# Mutations in a minibinder against a DinB superfamily protein

The target was a DinB superfamily protein from Planctomycetota.

Target sequence: MQFQTDYPGAVAAFKGEACFTLDYSRDRLLHCLKQLDAEQIWQRPHPAMNAVGNIVLHVSGNLRQWITVGCDPMESMPDDRDRPAEFAAARDNPVASTPTELADHLRVAVDDAKDIIESLNKDNLLEPRNIQGFDVTGMGAVWHSVSHLEGHAQETIFATRLLLGDAYRFKDQY

Starting binder: MKFSFYGLLFSMAFSLTNSGVSDREALEFMDYAIENSKDYKDMNEGEIIELLEKFFKEFLELKKE

Structure prediction before any mutation:
Amino acid sequence: MQFQTDYPGAVAAFKGEACFTLDYSRDRLLHCLKQLDAEQIWQRPHPAMNAVGNIVLHVSGNLRQWITVGCDPMESMPDDRDRPAEFAAARDNPVASTPTELADHLRVAVDDAKDIIESLNKDNLLEPRNIQGFDVTGMGAVWHSVSHLEGHAQETIFATRLLLGDAYRFKDQY
Amino acid sequence: MKFSFYGLLFSMAFSLTNSGVSDREALEFMDYAIENSKDYKDMNEGEIIELLEKFFKEFLELKKE
Repeated sequence: MQFQTDYPGAVAAFKGEACFTLDYSRDRLLHCLKQLDAEQIWQRPHPAMNAVGNIVLHVSGNLRQWITVGCDPMESMPDDRDRPAEFAAARDNPVASTPTELADHLRVAVDDAKDIIESLNKDNLLEPRNIQGFDVTGMGAVWHSVSHLEGHAQETIFATRLLLGDAYRFKDQY
Repeated sequence: MKFSFYGLLFSMAFSLTNSGVSDREALEFMDYAIENSKDYKDMNEGEIIELLEKFFKEFLELKKE
């Protein structure tokens, strides 16, 4: 039984592990979303915290800005991120989004980011870029967004556990 | 979580760039580690970490030339 994929070199390994980590983090958020109902995804567990729905919009916006648009070798898409709107959702206006709709939104964001990562060559990875006002390389942008999703996956688990208490079901059993 | 040679190499390369190693040099290190890796599939996480540390020290010595 194979426990890992062998890669022929650094570029392939970087891209493969980035995509694997995005899938892993996505699945952790999806596990939270399937346990929450349409009202719970917009509840703040504490007044200083974001609702899970806001976190999903936020990570999806980051993936698009930093990878899908920011690393696109063709530079064919505008940086149209509306970061304030990610946090304003459900706060200022009613939001109809369900856990399923947010899950689908996240899946699309991850799939689109993975498509761009898979398109990158070594020159693209080392190419200077300016994203969100930061001077990075394509490689740095990918690492930024992968790390960002991973951190927010943990935040979402914490928020979901605060909302559900003993009802929260872990993905793996002991 | 997956405790694999490639996963740990990816994480180490990221840490190196956060410590000031250039992205180009981090990729060169990753190539060195991949080229020189063998028998890692039977190693536990600690053994892989020690192996990667050894590879980085070797890589640094090569760069001095």

All structures and binding effects here are model predictions, and experiments might show something different.

## Helix 1 and the target's Trp143

The first mutant was F5W+F10Y, and the predicted outcome for binding was essentially no change, so the starting binder remained the current lead. In the binder's helix 1, Phe10 lay against the target's Phe14, Glu17, Ala18 and Trp143. Tyrosine kept these contacts, suggesting that the site could accept a hydroxyl on the ring. Binder Phe5 had only grazed the target's Gln4, and tryptophan found no lasting partner.

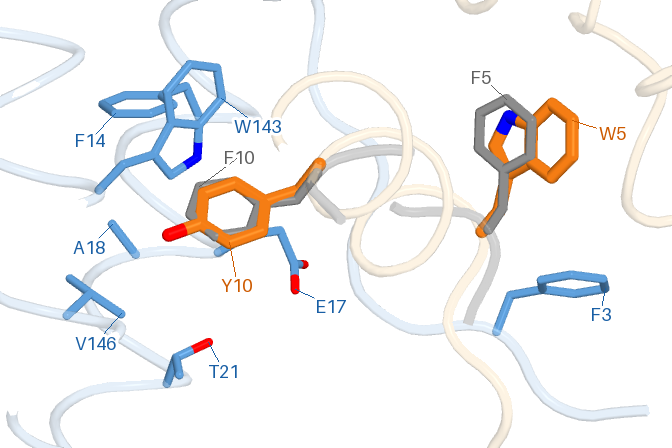
F5W+F10Y, with old side chains in gray, new ones in orange and target residues, including Phe14, Glu17, Ala18 and Trp143, in blue. Only one of the repeated predictions is pictured each time, with dashes for its possible hydrogen bonds; only those that persist from model to model count as bonds in the text.

Swapping in F3K+A13S gave a stronger predicted binder, which became the current lead. Phe3, in the binder's N-terminal loop, had no steady contact, while lysine just reached the target's Glu150. Binder Ser13 rested on the target's Trp143 as alanine had, and binder Phe10 added a contact with the target's Val146. Trading an unused hydrophobic ring for a positive charge near a glutamate may have helped, but neither mutation was tested alone.

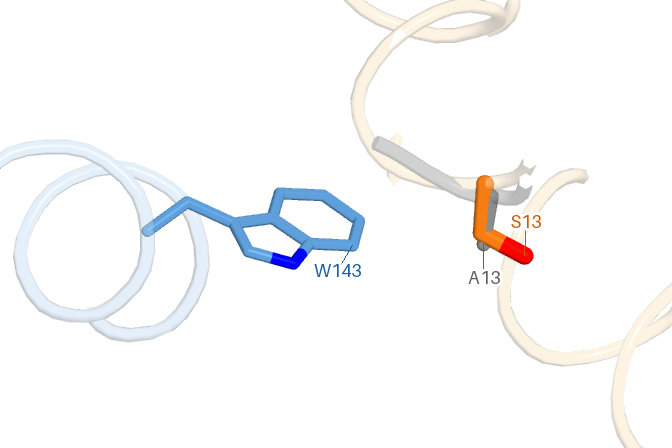
A13S beside the target's Trp143.

## The hydrophobic contacts of Leu27

F10L+L27W seemed to diminish predicted affinity sharply and was dropped. Leu27, in the binder's helix 2, had fitted among the target's Ala10, Lys122, Leu126 and Met139. The mutant could not be placed on the target with confidence, so its contacts were unknown. Tryptophan may have crowded a leucine-sized space, or binder Leu10 may have covered too little of the surface that the phenyl ring had occupied.

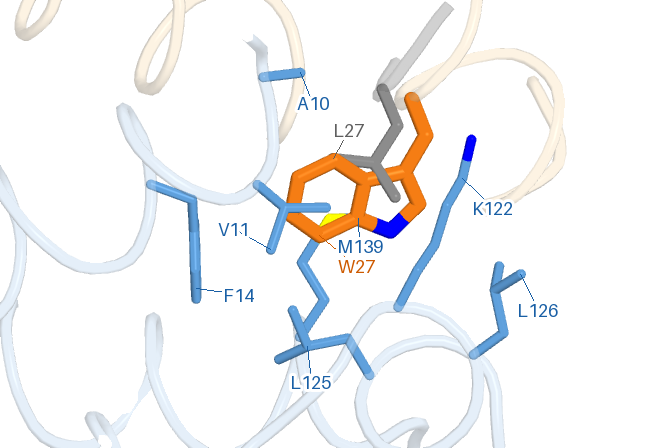
L27W among the target's Ala10, Val11, Lys122, Leu126 and Met139.

The binder was next given S4K+L27F. The predicted outcome was a steep decline, and the current lead was kept. Binder Ser4 had touched the target's Gln4 from the N-terminal loop, but this mutant also lacked a reliable bound position. Both mutants with a ring at binder position 27 fared badly, which suggested limited room there, although each carried a second mutation that could have been responsible.

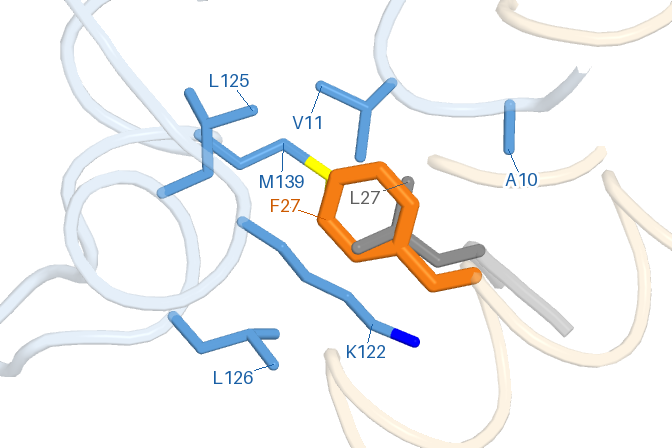
L27F with the target's Ala10, Lys122, Leu126 and Met139.

## Helix 1 and the binder's loops

Introducing T17H made the binder stronger in the model, and this mutant became the current lead. In helix 1, both threonine and histidine lay against the target's Trp143. The partner was unchanged, so the benefit probably came from a better fit: a flat imidazole can offer an indole more surface than a short, branched threonine can.

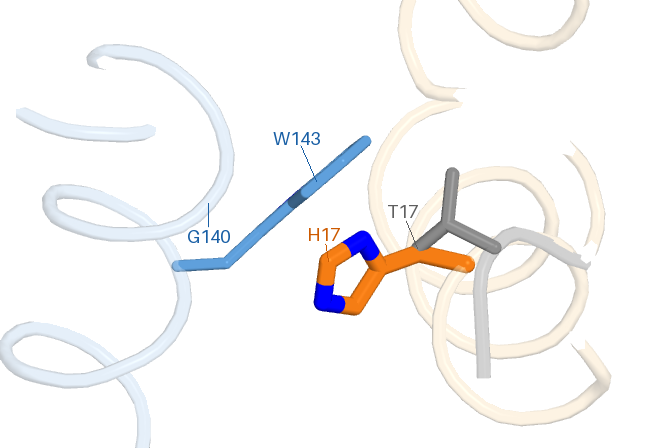
T17H next to the target's Gly140 and Trp143.

K2S+D42E appeared to leave predicted affinity intact and was not carried forward. Both mutations were in binder loops. Lys2 had brushed the target's Met1 and Gln2, and serine brushed only Gln2. Neither acidic residue at binder position 42 engaged the target. Binder Ser13 also lost touch with the target's Trp143, at no evident cost.

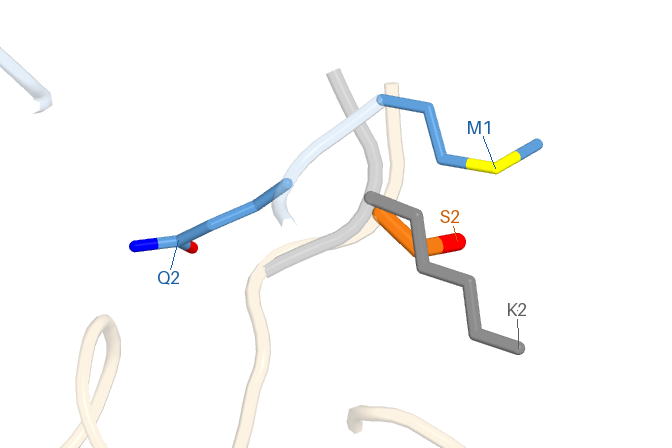
K2S near the target's Met1 and Gln2.

With S11I+F14H, the computed outcome was an improvement, and the mutant took over as the current lead. Both positions were in the binder's helix 1. Phe14 had contacted the target's Trp143 and Ser147, whereas histidine retained only Trp143. Neither serine nor isoleucine at binder position 11 held a target contact. The contacts therefore did not explain the gain. A smaller, more polar ring may have suited this spot, or isoleucine may have acted within the binder.

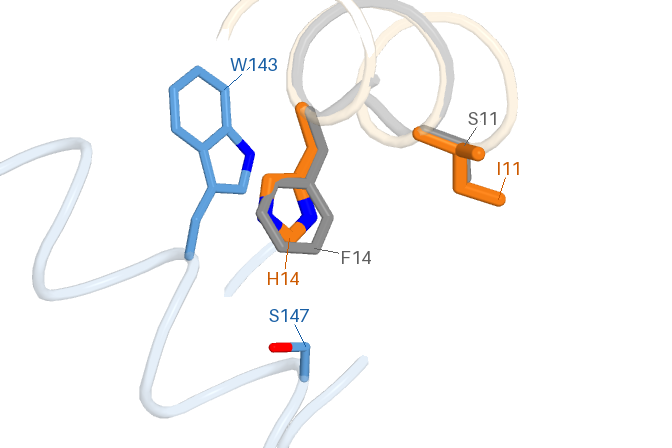
S11I+F14H with the target's Trp143 and Ser147.

Swapping in K2S+K64A left an about equally good predicted binder, so the current lead stood. Neither binder position 2 nor position 64, in helix 3, engaged the target before or after. Elsewhere, binder Lys3 gained a salt bridge to the target's Glu17 and a contact with Phe20, while binder Met1 left the target's Phe20 and Tyr24. A hydrogen bond to the target's Asp6 passed from binder Tyr40 to binder Tyr6. The loops seemed to have alternative arrangements of similar value.

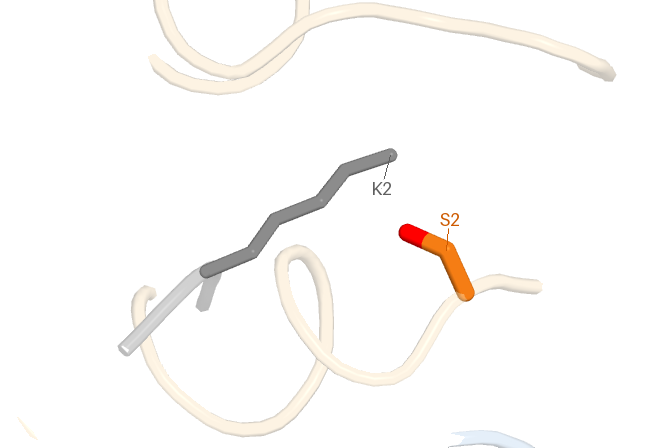
K2S, with the old binder laid onto the new pose and no target residue close enough to draw.

## The start of helix 2

S22P+R24K seemed to diminish affinity in the model and was set aside. Binder Arg24, in helix 2, touched the target's Leu126 and sat near the like-charged Lys122. Lysine kept the Leu126 contact and was no longer close to that charge, which might have been expected to help. Binder position 22, in the preceding loop, contacted nothing on the target as serine or proline. Binder Ser13 lost the target's Trp143, but that loss had been harmless before. The contacts left the decline unexplained, though proline may have constrained the entry into the helix.

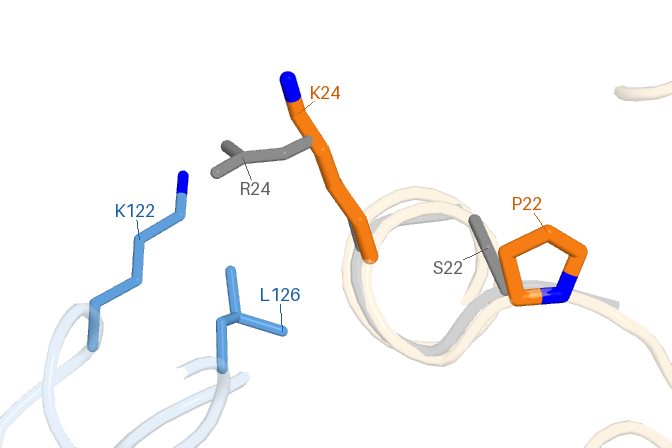
S22P+R24K near the target's Lys122 and Leu126.

## The N-terminal loop and Phe10

A single mutation, S4L, was then made. The predicted outcome was a decline, and the current lead was retained. Binder Ser4 had lightly touched the target's Glu17, while leucine had no steady partner. Binder Lys3 again took up the target's Glu17 and Phe20 as binder Met1 left Phe20 and Tyr24. That shift had been neutral earlier, so the likelier cost was a hydrophobic side chain with nothing to bury against in polar surroundings.

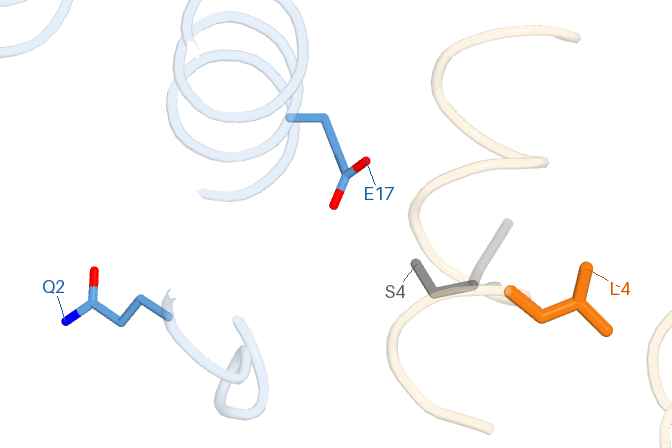
S4L near the target's Gln2 and Glu17.

Substituting F10A left a far weaker predicted binder, which was discarded. Binder Phe10 had spanned the target's Phe14, Glu17, Ala18, Trp143 and Val146, whereas alanine scarcely reached Glu17 and Trp143. Binder Ser13 and His17 lost their contacts with Trp143 as well. The ring thus appeared both to fill a largely hydrophobic site and to seat the rest of helix 1.

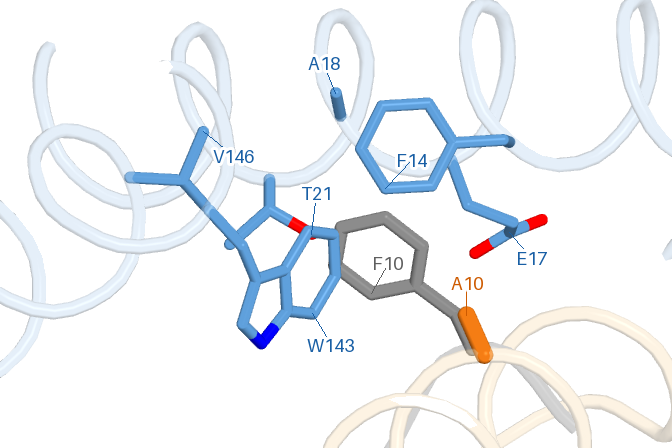
F10A among the target's Phe14, Glu17, Ala18, Trp143 and Val146.

S4N+K41Y seemed to leave computed affinity about where it was, and the current lead did not change. Binder Asn4 gave up serine's light contact with the target's Glu17. In the loop after helix 2, binder Tyr41 did not replace lysine's salt bridge to the target's Asp6, and binder Tyr40 lost its hydrogen bond to the same residue. These bonds may have been worth little because water competes for exposed polar groups. Asparagine's tolerance, set against leucine's cost, hinted that binder position 4 preferred a small polar residue.

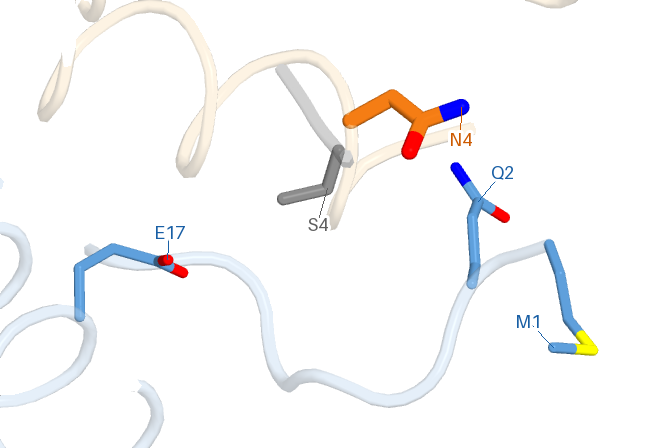
S4N with the target's Met1, Gln2 and Glu17.

K2S was also made on its own. The predicted outcome was no appreciable change, and it was not adopted. Neither lysine nor serine at this binder position held onto the target, consistent with the neutral double mutants containing K2S. Binder Met1 lost the target's Phe20 and Tyr24, and binder Phe10 lost the target's Val146, so these contacts looked dispensable.

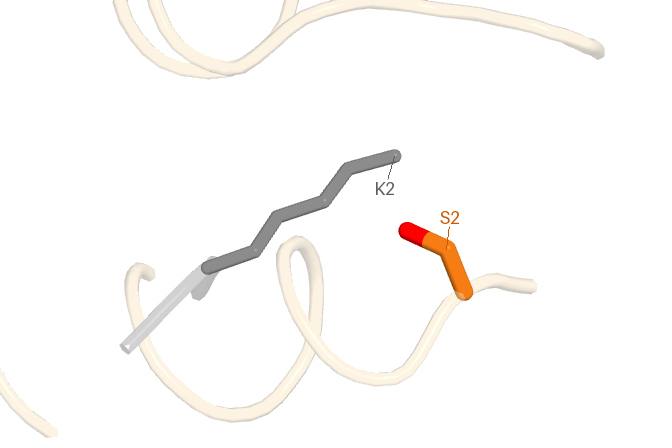
K2S alone, with the old binder laid onto the new pose and no target residue near enough to show.

## Contacts around the target's Ala10, Phe20 and Trp143

Swapping in H17N+D31N produced a much weaker binder in the model, and the current lead was kept. Binder Asn17 still touched the target's Trp143, though without a ring. In helix 2, binder Asp31 had hydrogen-bonded to the backbone of the target's Ala10, and asparagine stayed in contact but lost the bond. Helix 2 also seemed to shift: binder Asp23 left the target's Met139 and binder Met30 left Ala10, while binder Ala26 reached Trp143 and binder Ile34 reached Ala10. A carboxylate accepts backbone hydrogen bonds more strongly than an amide does, so Asp31 may have held the helix in register. Losing histidine could also have contributed.

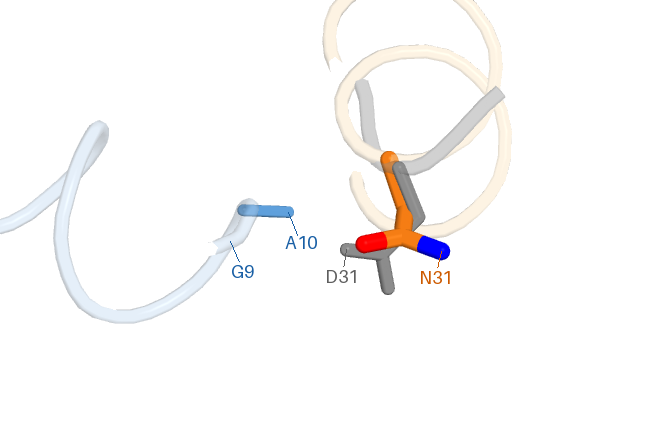
D31N beside the target's Gly9 and Ala10.

M1Y appeared to diminish predicted affinity and was not kept. The binder's N-terminal Met1 had lain against the target's Phe20 and Tyr24, whereas tyrosine reached only Phe20. A flexible methionine may have fitted these rings more easily. However, other mutants had lost both contacts without penalty, so the missing Tyr24 contact was an incomplete explanation.

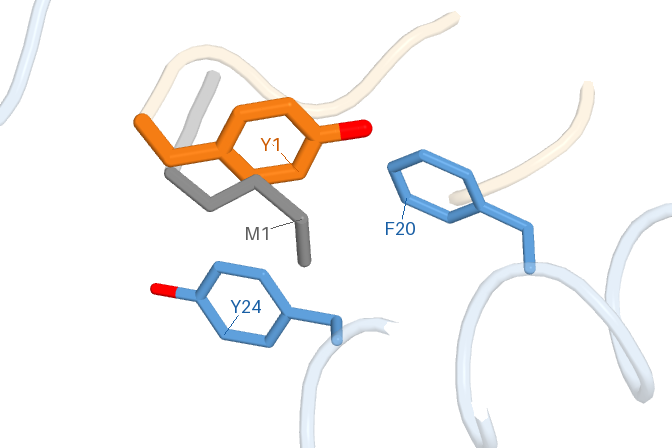
M1Y with the target's Phe20 and Tyr24.

The binder then received M30R+D31G. The predicted outcome was a severe decline, leaving the current lead in place. In helix 2, binder Met30 had covered the target's Ala10 and Phe14, next to the backbone hydrogen bond made by binder Asp31. No dependable complex emerged for the mutant. Arginine brought a charge to a hydrophobic patch, while glycine removed the carboxylate and may have loosened the helix. Either could account for the result.

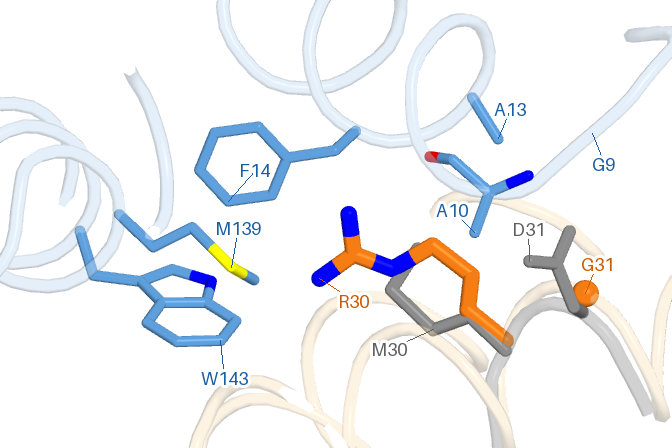
M30R+D31G, laid onto the earlier design's pose, with the target's Gly9, Ala10, Ala13 and Phe14.

Introducing F10D left a far weaker predicted binder, and it was dropped. Binder Asp10 touched the target's Glu17 and hydrogen-bonded to Trp143, but lost phenylalanine's contacts with Phe14, Ala18 and Val146. The new bond apparently could not make up for vacating a hydrophobic site and placing a negative charge beside a glutamate.

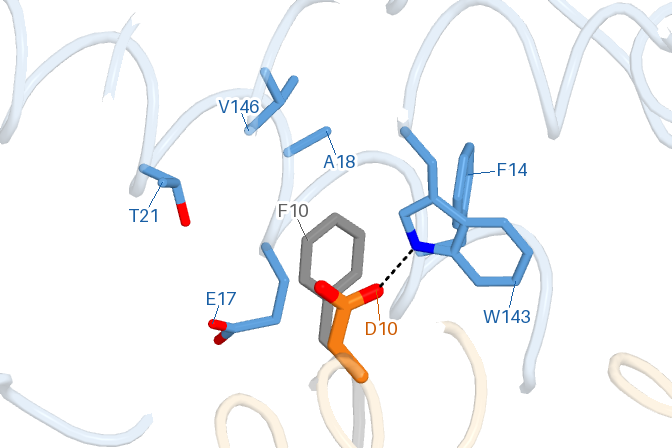
F10D among the target's Phe14, Glu17, Ala18, Trp143 and Val146.

## The interface as a whole

The best design carried F3K+S11I+A13S+F14H+T17H. It was predicted to bind far better than the starting binder, with a confidently modelled interface.

Final binder: MKKSFYGLLFIMSHSLHNSGVSDREALEFMDYAIENSKDYKDMNEGEIIELLEKFFKEFLELKKE

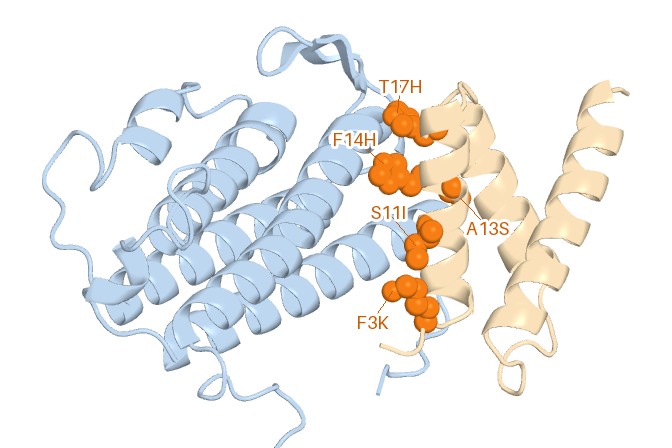
The whole final complex, with the target in pale blue, the binder in pale orange and side chains that differ from the start as orange spheres.

The predictions favored an aromatic ring at binder position 10, against the target's Phe14, Glu17, Ala18 and Trp143. Phenylalanine served and tyrosine appeared acceptable, while alanine and aspartate were very costly. Along the target's Trp143, binder His17 gave the clearest individual gain, and binder Ser13 and His14 each arrived in a favorable pair. Binder Tyr6, never mutated, extended helix 1's contacts to the target's Thr5, Asp6, Ala13 and Glu17 and hydrogen-bonded to the backbone of Tyr7.

On helix 2, the predictions favored keeping the aliphatic Leu27 and Met30 over the hydrophobic surface around the target's Ala10, with Asp31 bonded to that residue's backbone. Rings at position 27, arginine at 30 and loss of the carboxylate at 31 looked best avoided, though all were tested only in pairs. Binder Asp23, also never mutated, added a hydrogen bond to the target's Thr137.

The binder's loops offered more freedom, with positions 2, 41 and 42 tolerating substitution. Even so, the predictions favored methionine over tyrosine at position 1, a small polar residue over leucine at position 4, and leaving Ser22 and Arg24 as they were.